Mutations in a minibinder designed against a phage dihydrofolate reductase

The target was dihydrofolate reductase from Pseudomonas phage PaBG.

Target sequence: MEAEKTPKVILIAAVAANDCIGDKGKLPWHIPEELALFKKITGTSPLICGRRTFESMPRSVWQTRAPCVLTQDVTSVNFDHIKLFTVSDDLNRLVEQAVQLSEDGRVFIIGGKSLYEAAFEGKVHVDEAIITHLTYSYVGDTFMPPLPPKFHQVEQIAEHKLFTTHRYEALDYE

Starting binder sequence: LEETERIIKERFNGGPIKVNSLGQIIIVSNPDYERNASKEEKQEFIRLIKLYRRLIREEYEREHQ

Modelled complex:
Amino acid sequence: MEAEKTPKVILIAAVAANDCIGDKGKLPWHIPEELALFKKITGTSPLICGRRTFESMPRSVWQTRAPCVLTQDVTSVNFDHIKLFTVSDDLNRLVEQAVQLSEDGRVFIIGGKSLYEAAFEGKVHVDEAIITHLTYSYVGDTFMPPLPPKFHQVEQIAEHKLFTTHRYEALDYE
Amino acid sequence: LEETERIIKERFNGGPIKVNSLGQIIIVSNPDYERNASKEEKQEFIRLIKLYRRLIREEYEREHQ
Repeated sequence: MEAEKTPKVILIAAVAANDCIGDKGKLPWHIPEELALFKKITGTSPLICGRRTFESMPRSVWQTRAPCVLTQDVTSVNFDHIKLFTVSDDLNRLVEQAVQLSEDGRVFIIGGKSLYEAAFEGKVHVDEAIITHLTYSYVGDTFMPPLPPKFHQVEQIAEHKLFTTHRYEALDYE
Repeated sequence: LEETERIIKERFNGGPIKVNSLGQIIIVSNPDYERNASKEEKQEFIRLIKLYRRLIREEYEREHQ
């Protein structure tokens, strides 16, 4: 019998100084240290994402992590060489499925913009946000919505010449 | 790994999972399963899926350490 534990839904994002988070479905930057930190923070926790974000991530991420992909059409997504994956067309169901798969009680919403918007608008519950703030601006077509005021910075996780990463906790009320 | 995979496919295909022609296990929303499956069946599914994920990870790590 599994012990009841409070699941933690964590939003994680890297955001350029001009708020850019993407360009044509890809990151407009290449910062290996940021990717390494992302992998360290997320561990083997399930990662919740839209199709474009799933396709933009290195395939090695998916060899040790469960992809949880928001899609209305699973055949539109390339799952080659992935033994097990989760899909739903409903973000709240996808989060519930991801929580059930989590070994340490953590799940991560890793984007894209529409998932961040749903979280910030309260359409899906989020306990924490981990935001990597890049030092520079980048040209792109996709921009992060403003972090809601209920999120309070509680920890600096990392500092690097190209980025700083902070952890925020949401207030107890939603 | 293969035995856990076989058990999951045999017991849960058509319920909380689909198995495609490539043998991939796809966890899906299934309202009939959610409504009709016992608490014990749901708990066993989750246990087996977590074990399967662990075994996949361990095999990958052995091959790529």

All structures were predicted and all binding outcomes inferred from them; nothing was measured.

Phenylalanine in place of Tyr60, in the binder's third helix, gave a variant predicted to be a worse binder, and tyrosine was kept. Either ring rested against target Gln63 and Thr64. The tyrosine hydroxyl may have suited these polar neighbours, although the contacts themselves did not explain the difference.

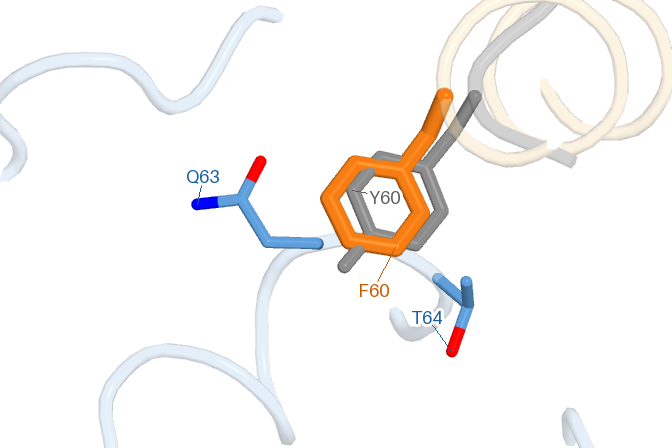
Phenylalanine (orange) in place of binder Tyr60 (gray), with target Gln63 and Thr64 (blue). Each close-up shows one of several predicted models, with close polar atoms joined by dashes; some don't hold up in repeat predictions, and the text doesn't count them.

With tyrosine in place of Arg57, in the same helix, modelled binding stayed about the same, and the mutation was not adopted. Arginine had lain against target Thr44 and Thr64 and formed a salt bridge with Glu103. Tyrosine retained only the Thr64 contact, suggesting that the salt bridge was dispensable.

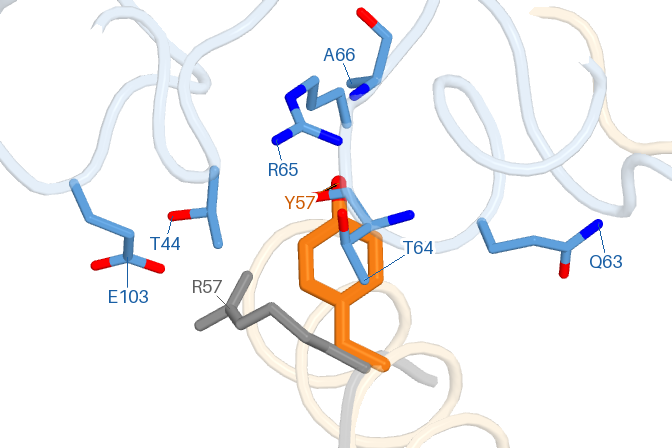
Tyrosine in place of binder Arg57, with target Thr44, Thr64 and Glu103.

Predicted affinity for the variant with methionine in place of Ile27, on the binder's second strand, was essentially unchanged, so isoleucine remained. Methionine preserved the backbone hydrogen bonds to target Phe85 and Val87 and the contacts with Thr86 and Leu101, but lost Leu84. Gains elsewhere, including a hydrogen bond from binder Ser29 to target Arg93, may have compensated.

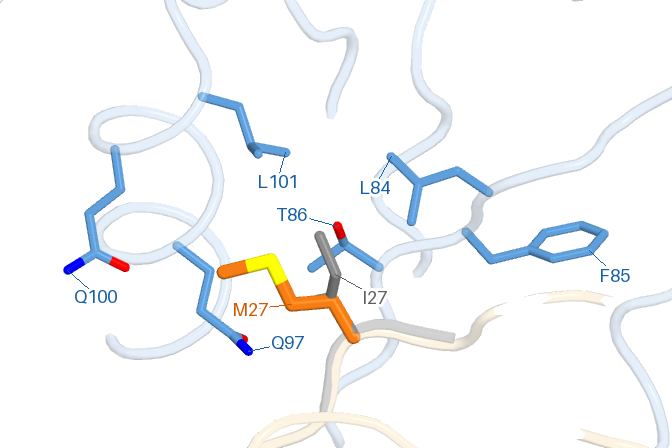
Methionine in place of binder Ile27, with target Leu84, Thr86 and Leu101.

Introducing glutamate in place of Tyr52 and lysine in place of Arg53, both in the third helix, greatly decreased predicted affinity, and the pair was discarded. Tyrosine had covered target Leu84, while arginine had touched Ala66 and hydrogen-bonded to the backbone of Thr44 and Leu101. No reliable complex emerged for the variant, so its contacts could not be examined.

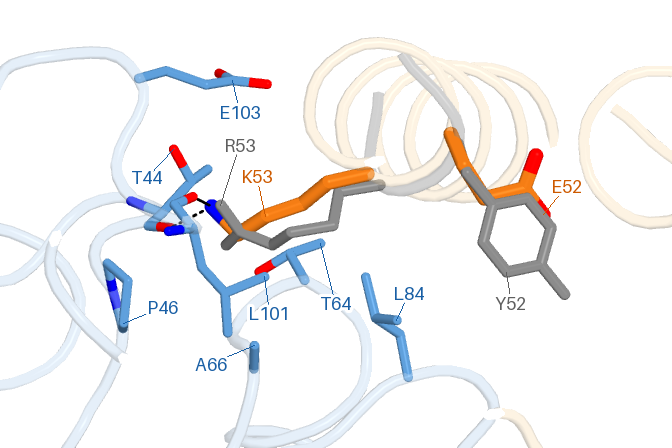
Glutamate and lysine in place of binder Tyr52 and Arg53, with target Thr44, Ala66, Leu84 and Leu101.

Relative to the best design so far, still the starting sequence, glutamate in place of Tyr52 with valine in place of Arg53 was predicted to bind far worse and was dropped. Glutamate made no lasting contact, and valine touched target Leu101 and Glu103 but could not supply arginine's hydrogen bonds. A charge replacing the ring beside hydrophobic target Leu84 might explain this result and the previous one, but neither variant isolated it.

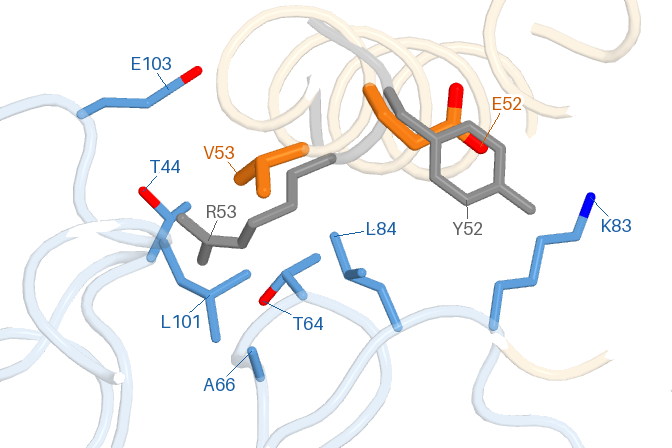
Glutamate and valine in place of binder Tyr52 and Arg53, with target Leu84, Leu101 and Glu103.

Serine in place of Val28, in the loop after the second strand, was predicted to make a better binder, and this variant became the best design so far. Both residues only grazed target Val87 and Gln97, and binder Arg53 lost its hydrogen bond to the target Leu101 backbone, so the contacts did not account for the gain. A small polar residue may simply have suited this peripheral position.

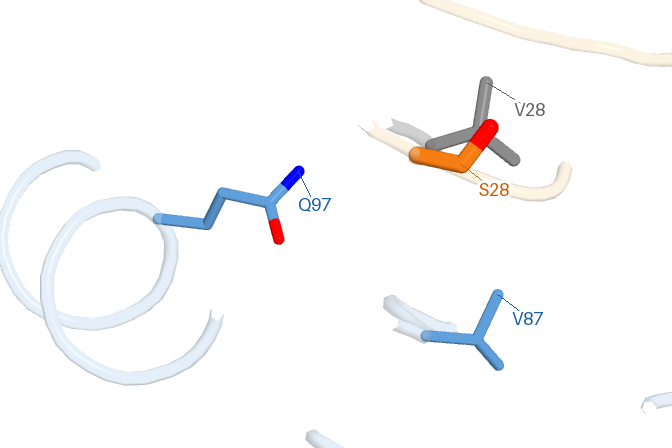
Serine in place of binder Val28, with target Val87 and Gln97.

When valine was put in place of Ile27, modelled binding weakened, and isoleucine was retained. The shorter side chain still met target Leu84 and Leu101, but its packing against Thr86 gave way to a backbone hydrogen bond, and the backbone pairing with Val87 disappeared. Since methionine had preserved that packing and pairing, valine was perhaps too small to hold this end of the strand in position.

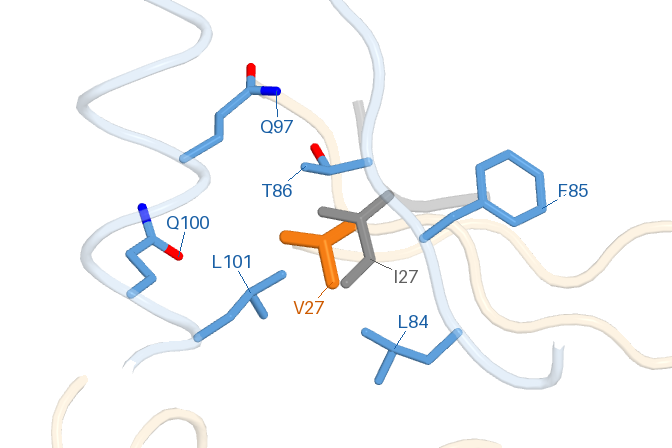
Valine in place of binder Ile27, with target Leu84, Thr86 and Leu101.

Predicted affinity for the variant with leucine in place of Ile25 and phenylalanine in place of Ile27 stayed about level, and neither mutation was carried forward. Both strand positions lost contact with target Leu84 but kept their backbone pairing. Phenylalanine lay against target Thr86 and Leu101 and additionally reached Gln97. The strand thus appeared to tolerate some other hydrophobic shapes while its backbone remained paired.

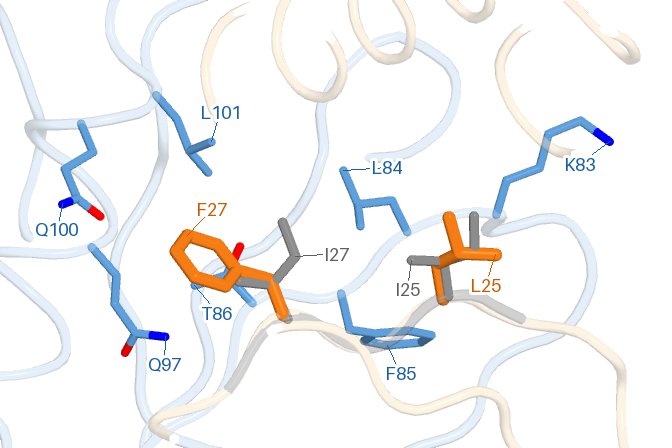
Leucine and phenylalanine in place of binder Ile25 and Ile27, with target Leu84, Thr86, Gln97 and Leu101.

Introducing leucine in place of Ile27 and histidine in place of Ile46 sharply reduced predicted affinity, and both were set aside. Leucine reproduced the contacts of isoleucine. Histidine, in the third helix, still touched target Gln100 and added a hydrogen bond to it, while binder Arg53 moved off target Leu84. These modest shifts did not explain so large a loss, and neither mutation was tested alone.

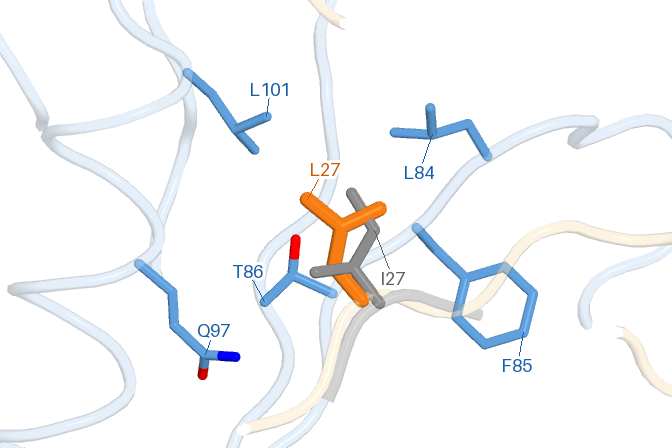
Leucine in place of binder Ile27, with target Leu84, Thr86 and Leu101.

Compared with the best design so far, tryptophan in place of Ile25 with glutamine in place of Glu34 was predicted to bind much more weakly and was rejected. Ile25 had paired with the backbone of target Lys83 and Phe85 and leaned on Leu84; Glu34, in the second helix, had formed a salt bridge with target Arg93. The variant could not be placed on the target with confidence. Crowding by tryptophan, loss of the charge, or both could have been responsible.

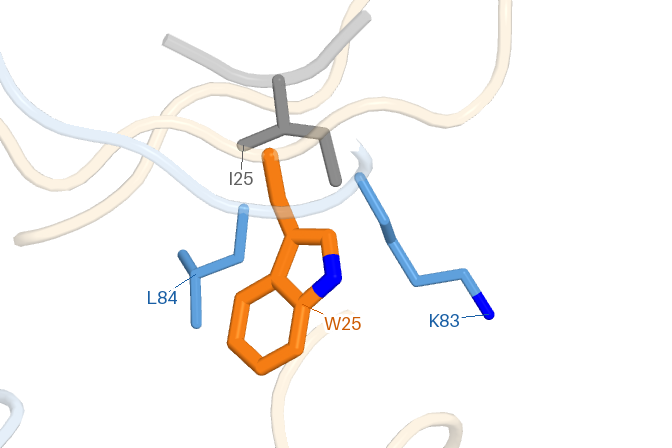
Tryptophan in place of binder Ile25, with target Lys83 and Leu84.

Aspartate in place of Asn13 and asparagine in place of Ser29, both in loops, yielded a better predicted binder, which became the best design so far. Position 13 had no persistent target contact before or after. Serine had hydrogen-bonded to target Arg93, whereas asparagine only brushed Arg93 and Gln97. Binder Arg53 settled against target Arg65 and exchanged its backbone partner Thr44 for Leu84, while binder Arg57 lost its salt bridge. This rearrangement may have helped, but neither mutation could be credited individually.

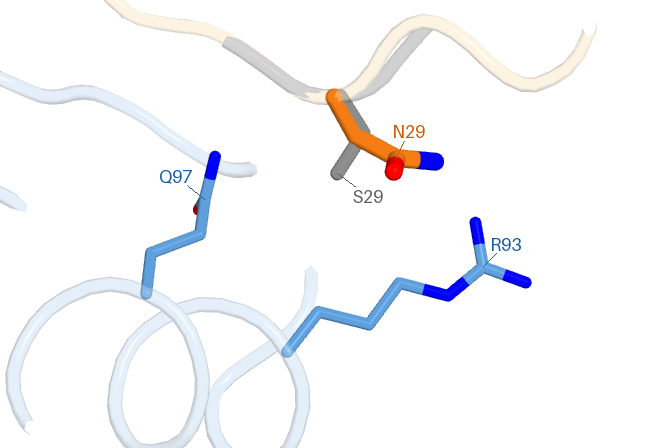
Asparagine in place of binder Ser29, with target Arg93 and Gln97.

With tyrosine in place of Ile49 and phenylalanine in place of Arg57, modelled binding weakened greatly, and the pair was not kept. The rings met the same target residues as their predecessors: Leu84 and Leu101 at position 49, and Thr44 and Thr64 at position 57. However, binder Ile27 lost target Leu101, and binder Arg53 lost its new contacts with target Arg65 and Leu84. Added bulk may have displaced these neighbours, although the two mutations were not separated.

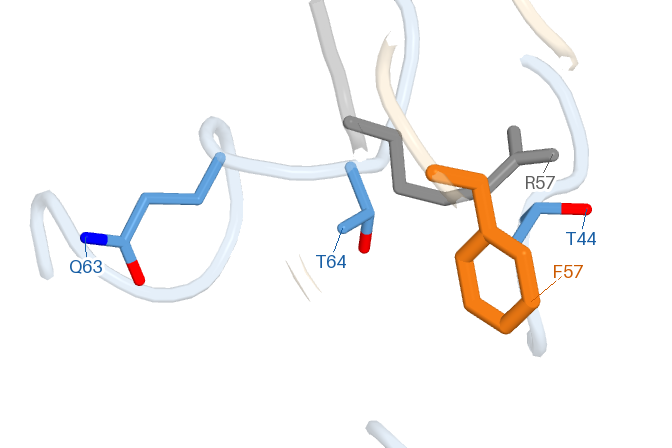
Phenylalanine in place of binder Arg57, with target Thr44, Gln63 and Thr64.

Predicted affinity for the variant with glutamate in place of Ile25 fell steeply, so isoleucine stayed. Backbone pairing with target Lys83 and Phe85 survived, but contact with Leu84 did not. Leucine had lost the same contact in a variant with no overall penalty, so the likelier cost was placing a charged group beside a hydrophobic surface.

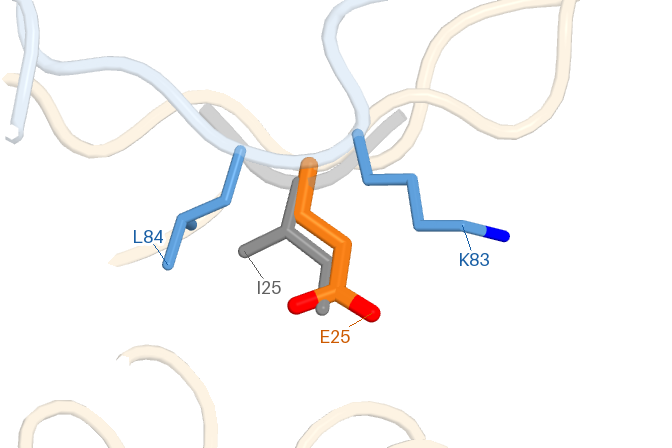
Glutamate in place of binder Ile25, with target Lys83 and Leu84.

Introducing valine in place of Gln24, on the same strand, greatly lowered predicted affinity, and glutamine was retained. Glutamine had hydrogen-bonded to the backbone of target Phe79 and Ile82 while resting on Phe85. Valine touched target Lys83 and Phe85 but had no polar group to offer, and binder Arg53 reverted to its original backbone partners. The amide therefore seemed to anchor this end of the strand.

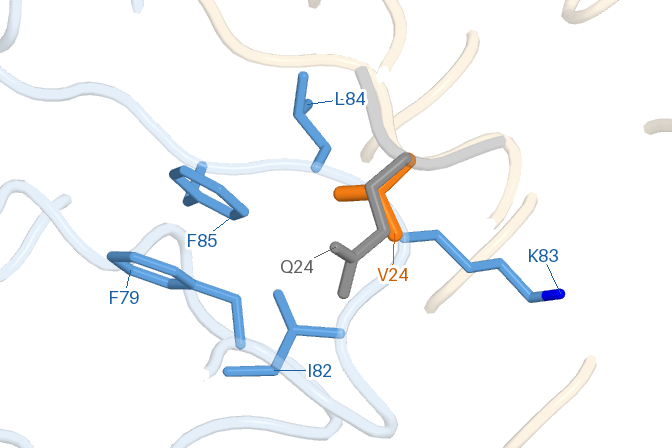
Valine in place of binder Gln24, with target Phe79, Ile82, Lys83 and Phe85.

Against the best design so far, proline in place of Ile27 with phenylalanine in place of Tyr52 was expected to bind far worse and was discarded. The prediction settled on no dependable binding arrangement. Proline lacks a backbone amide hydrogen and plausibly disrupted pairing with target Phe85 and Val87. Removing the hydroxyl from the ring beside target Leu84 was chemically milder, but its contribution remained unknown.

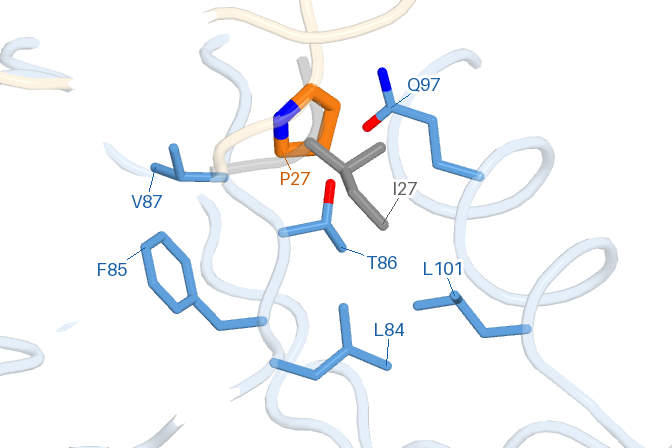
Proline in place of binder Ile27, with target Leu84, Phe85 and Val87.

Valine in place of Ile26, within the paired strand, made a worse predicted binder and was not adopted. Like isoleucine, it lay against target Phe85, and it also touched Val87. The added contact left the decline unexplained, though the smaller side chain may have covered the aromatic ring less fully.

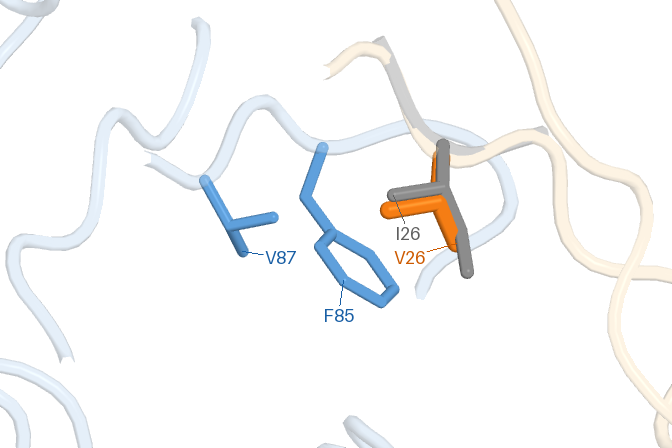
Valine in place of binder Ile26, with target Phe85 and Val87.

When lysine was put in place of Arg57, modelled binding became weaker, and arginine was kept. Lysine preserved the positive charge and the contacts with target Thr44 and Thr64, but binder Arg53 lost its hydrogen bond to the target Leu84 backbone. Given the earlier tolerance of tyrosine, a flat, polar end group may have mattered more than charge.

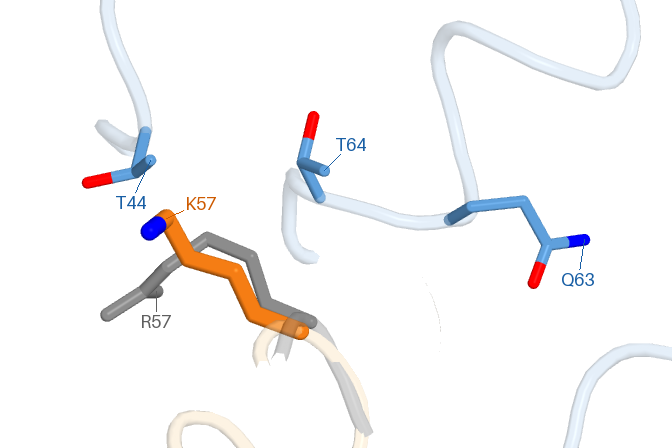
Lysine in place of binder Arg57, with target Thr44, Gln63 and Thr64.

Predicted affinity for the variant with lysine in place of Arg54 and methionine in place of Arg57 dropped sharply, and neither was retained. The faint contact of helical position 54 with target Glu103 vanished, while methionine still met target Thr44 and Thr64. Binder Arg53 again lost its bond to the target Leu84 backbone, and binder Tyr60 left target Ser60. The helix may have sat less well, but the cause could not be assigned to either mutation.

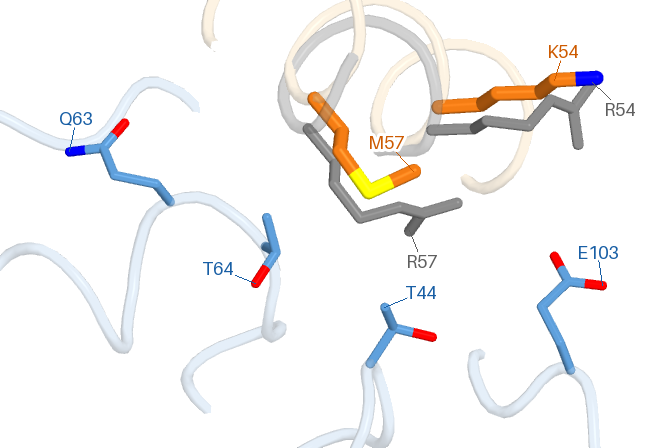
Lysine and methionine in place of binder Arg54 and Arg57, with target Thr44, Thr64 and Glu103.

The best design overall carried aspartate in place of Asn13, serine in place of Val28 and asparagine in place of Ser29. It was predicted to bind far better than the starting design, with a confidently modelled interface.

Final binder sequence: LEETERIIKERFDGGPIKVNSLGQIIISNNPDYERNASKEEKQEFIRLIKLYRRLIREEYEREHQ

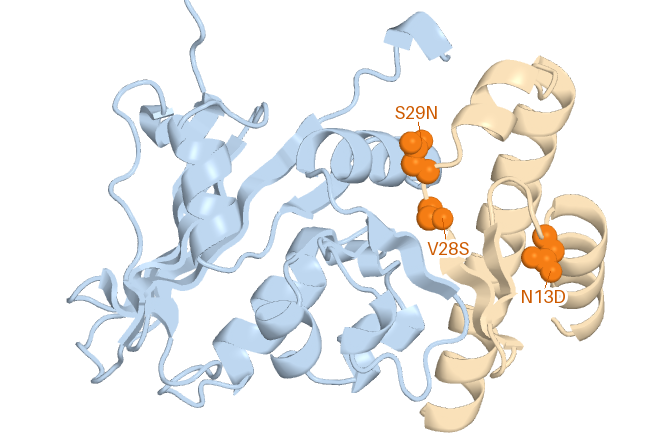
The final complex, with the target in pale blue, the binder in pale orange and the mutated side chains as orange spheres.

The predictions favored a binder strand paired with target Lys83, Phe85 and Val87. Along it, they preferred a hydrogen-bonding glutamine at position 24 and hydrophobic side chains at 25 to 27. Isoleucine was never bettered there, although methionine at 27, or leucine at 25 with phenylalanine at 27, was tolerated. In the binder's third helix, the favored design placed hydrophobic Ile46 against target Gln100, Ile49 and Tyr52 over target Leu84, and Ile49 and Lys50 against target Leu101. Binder Arg53 bonded to the target backbone, while the polar ends and broad surfaces of binder Arg57 and Tyr60 appeared to suit the region around target Thr64.

The predictions disfavored valine at binder positions 24, 26 and 27, glutamate at 25, lysine at 57 and phenylalanine at 60. Tryptophan at 25, proline at 27, histidine at 46, tyrosine at 49 and glutamate at 52 also appeared in poor variants, though only alongside other mutations. The predicted gains came from leaving the central residues intact and placing small polar residues in the binder's loops.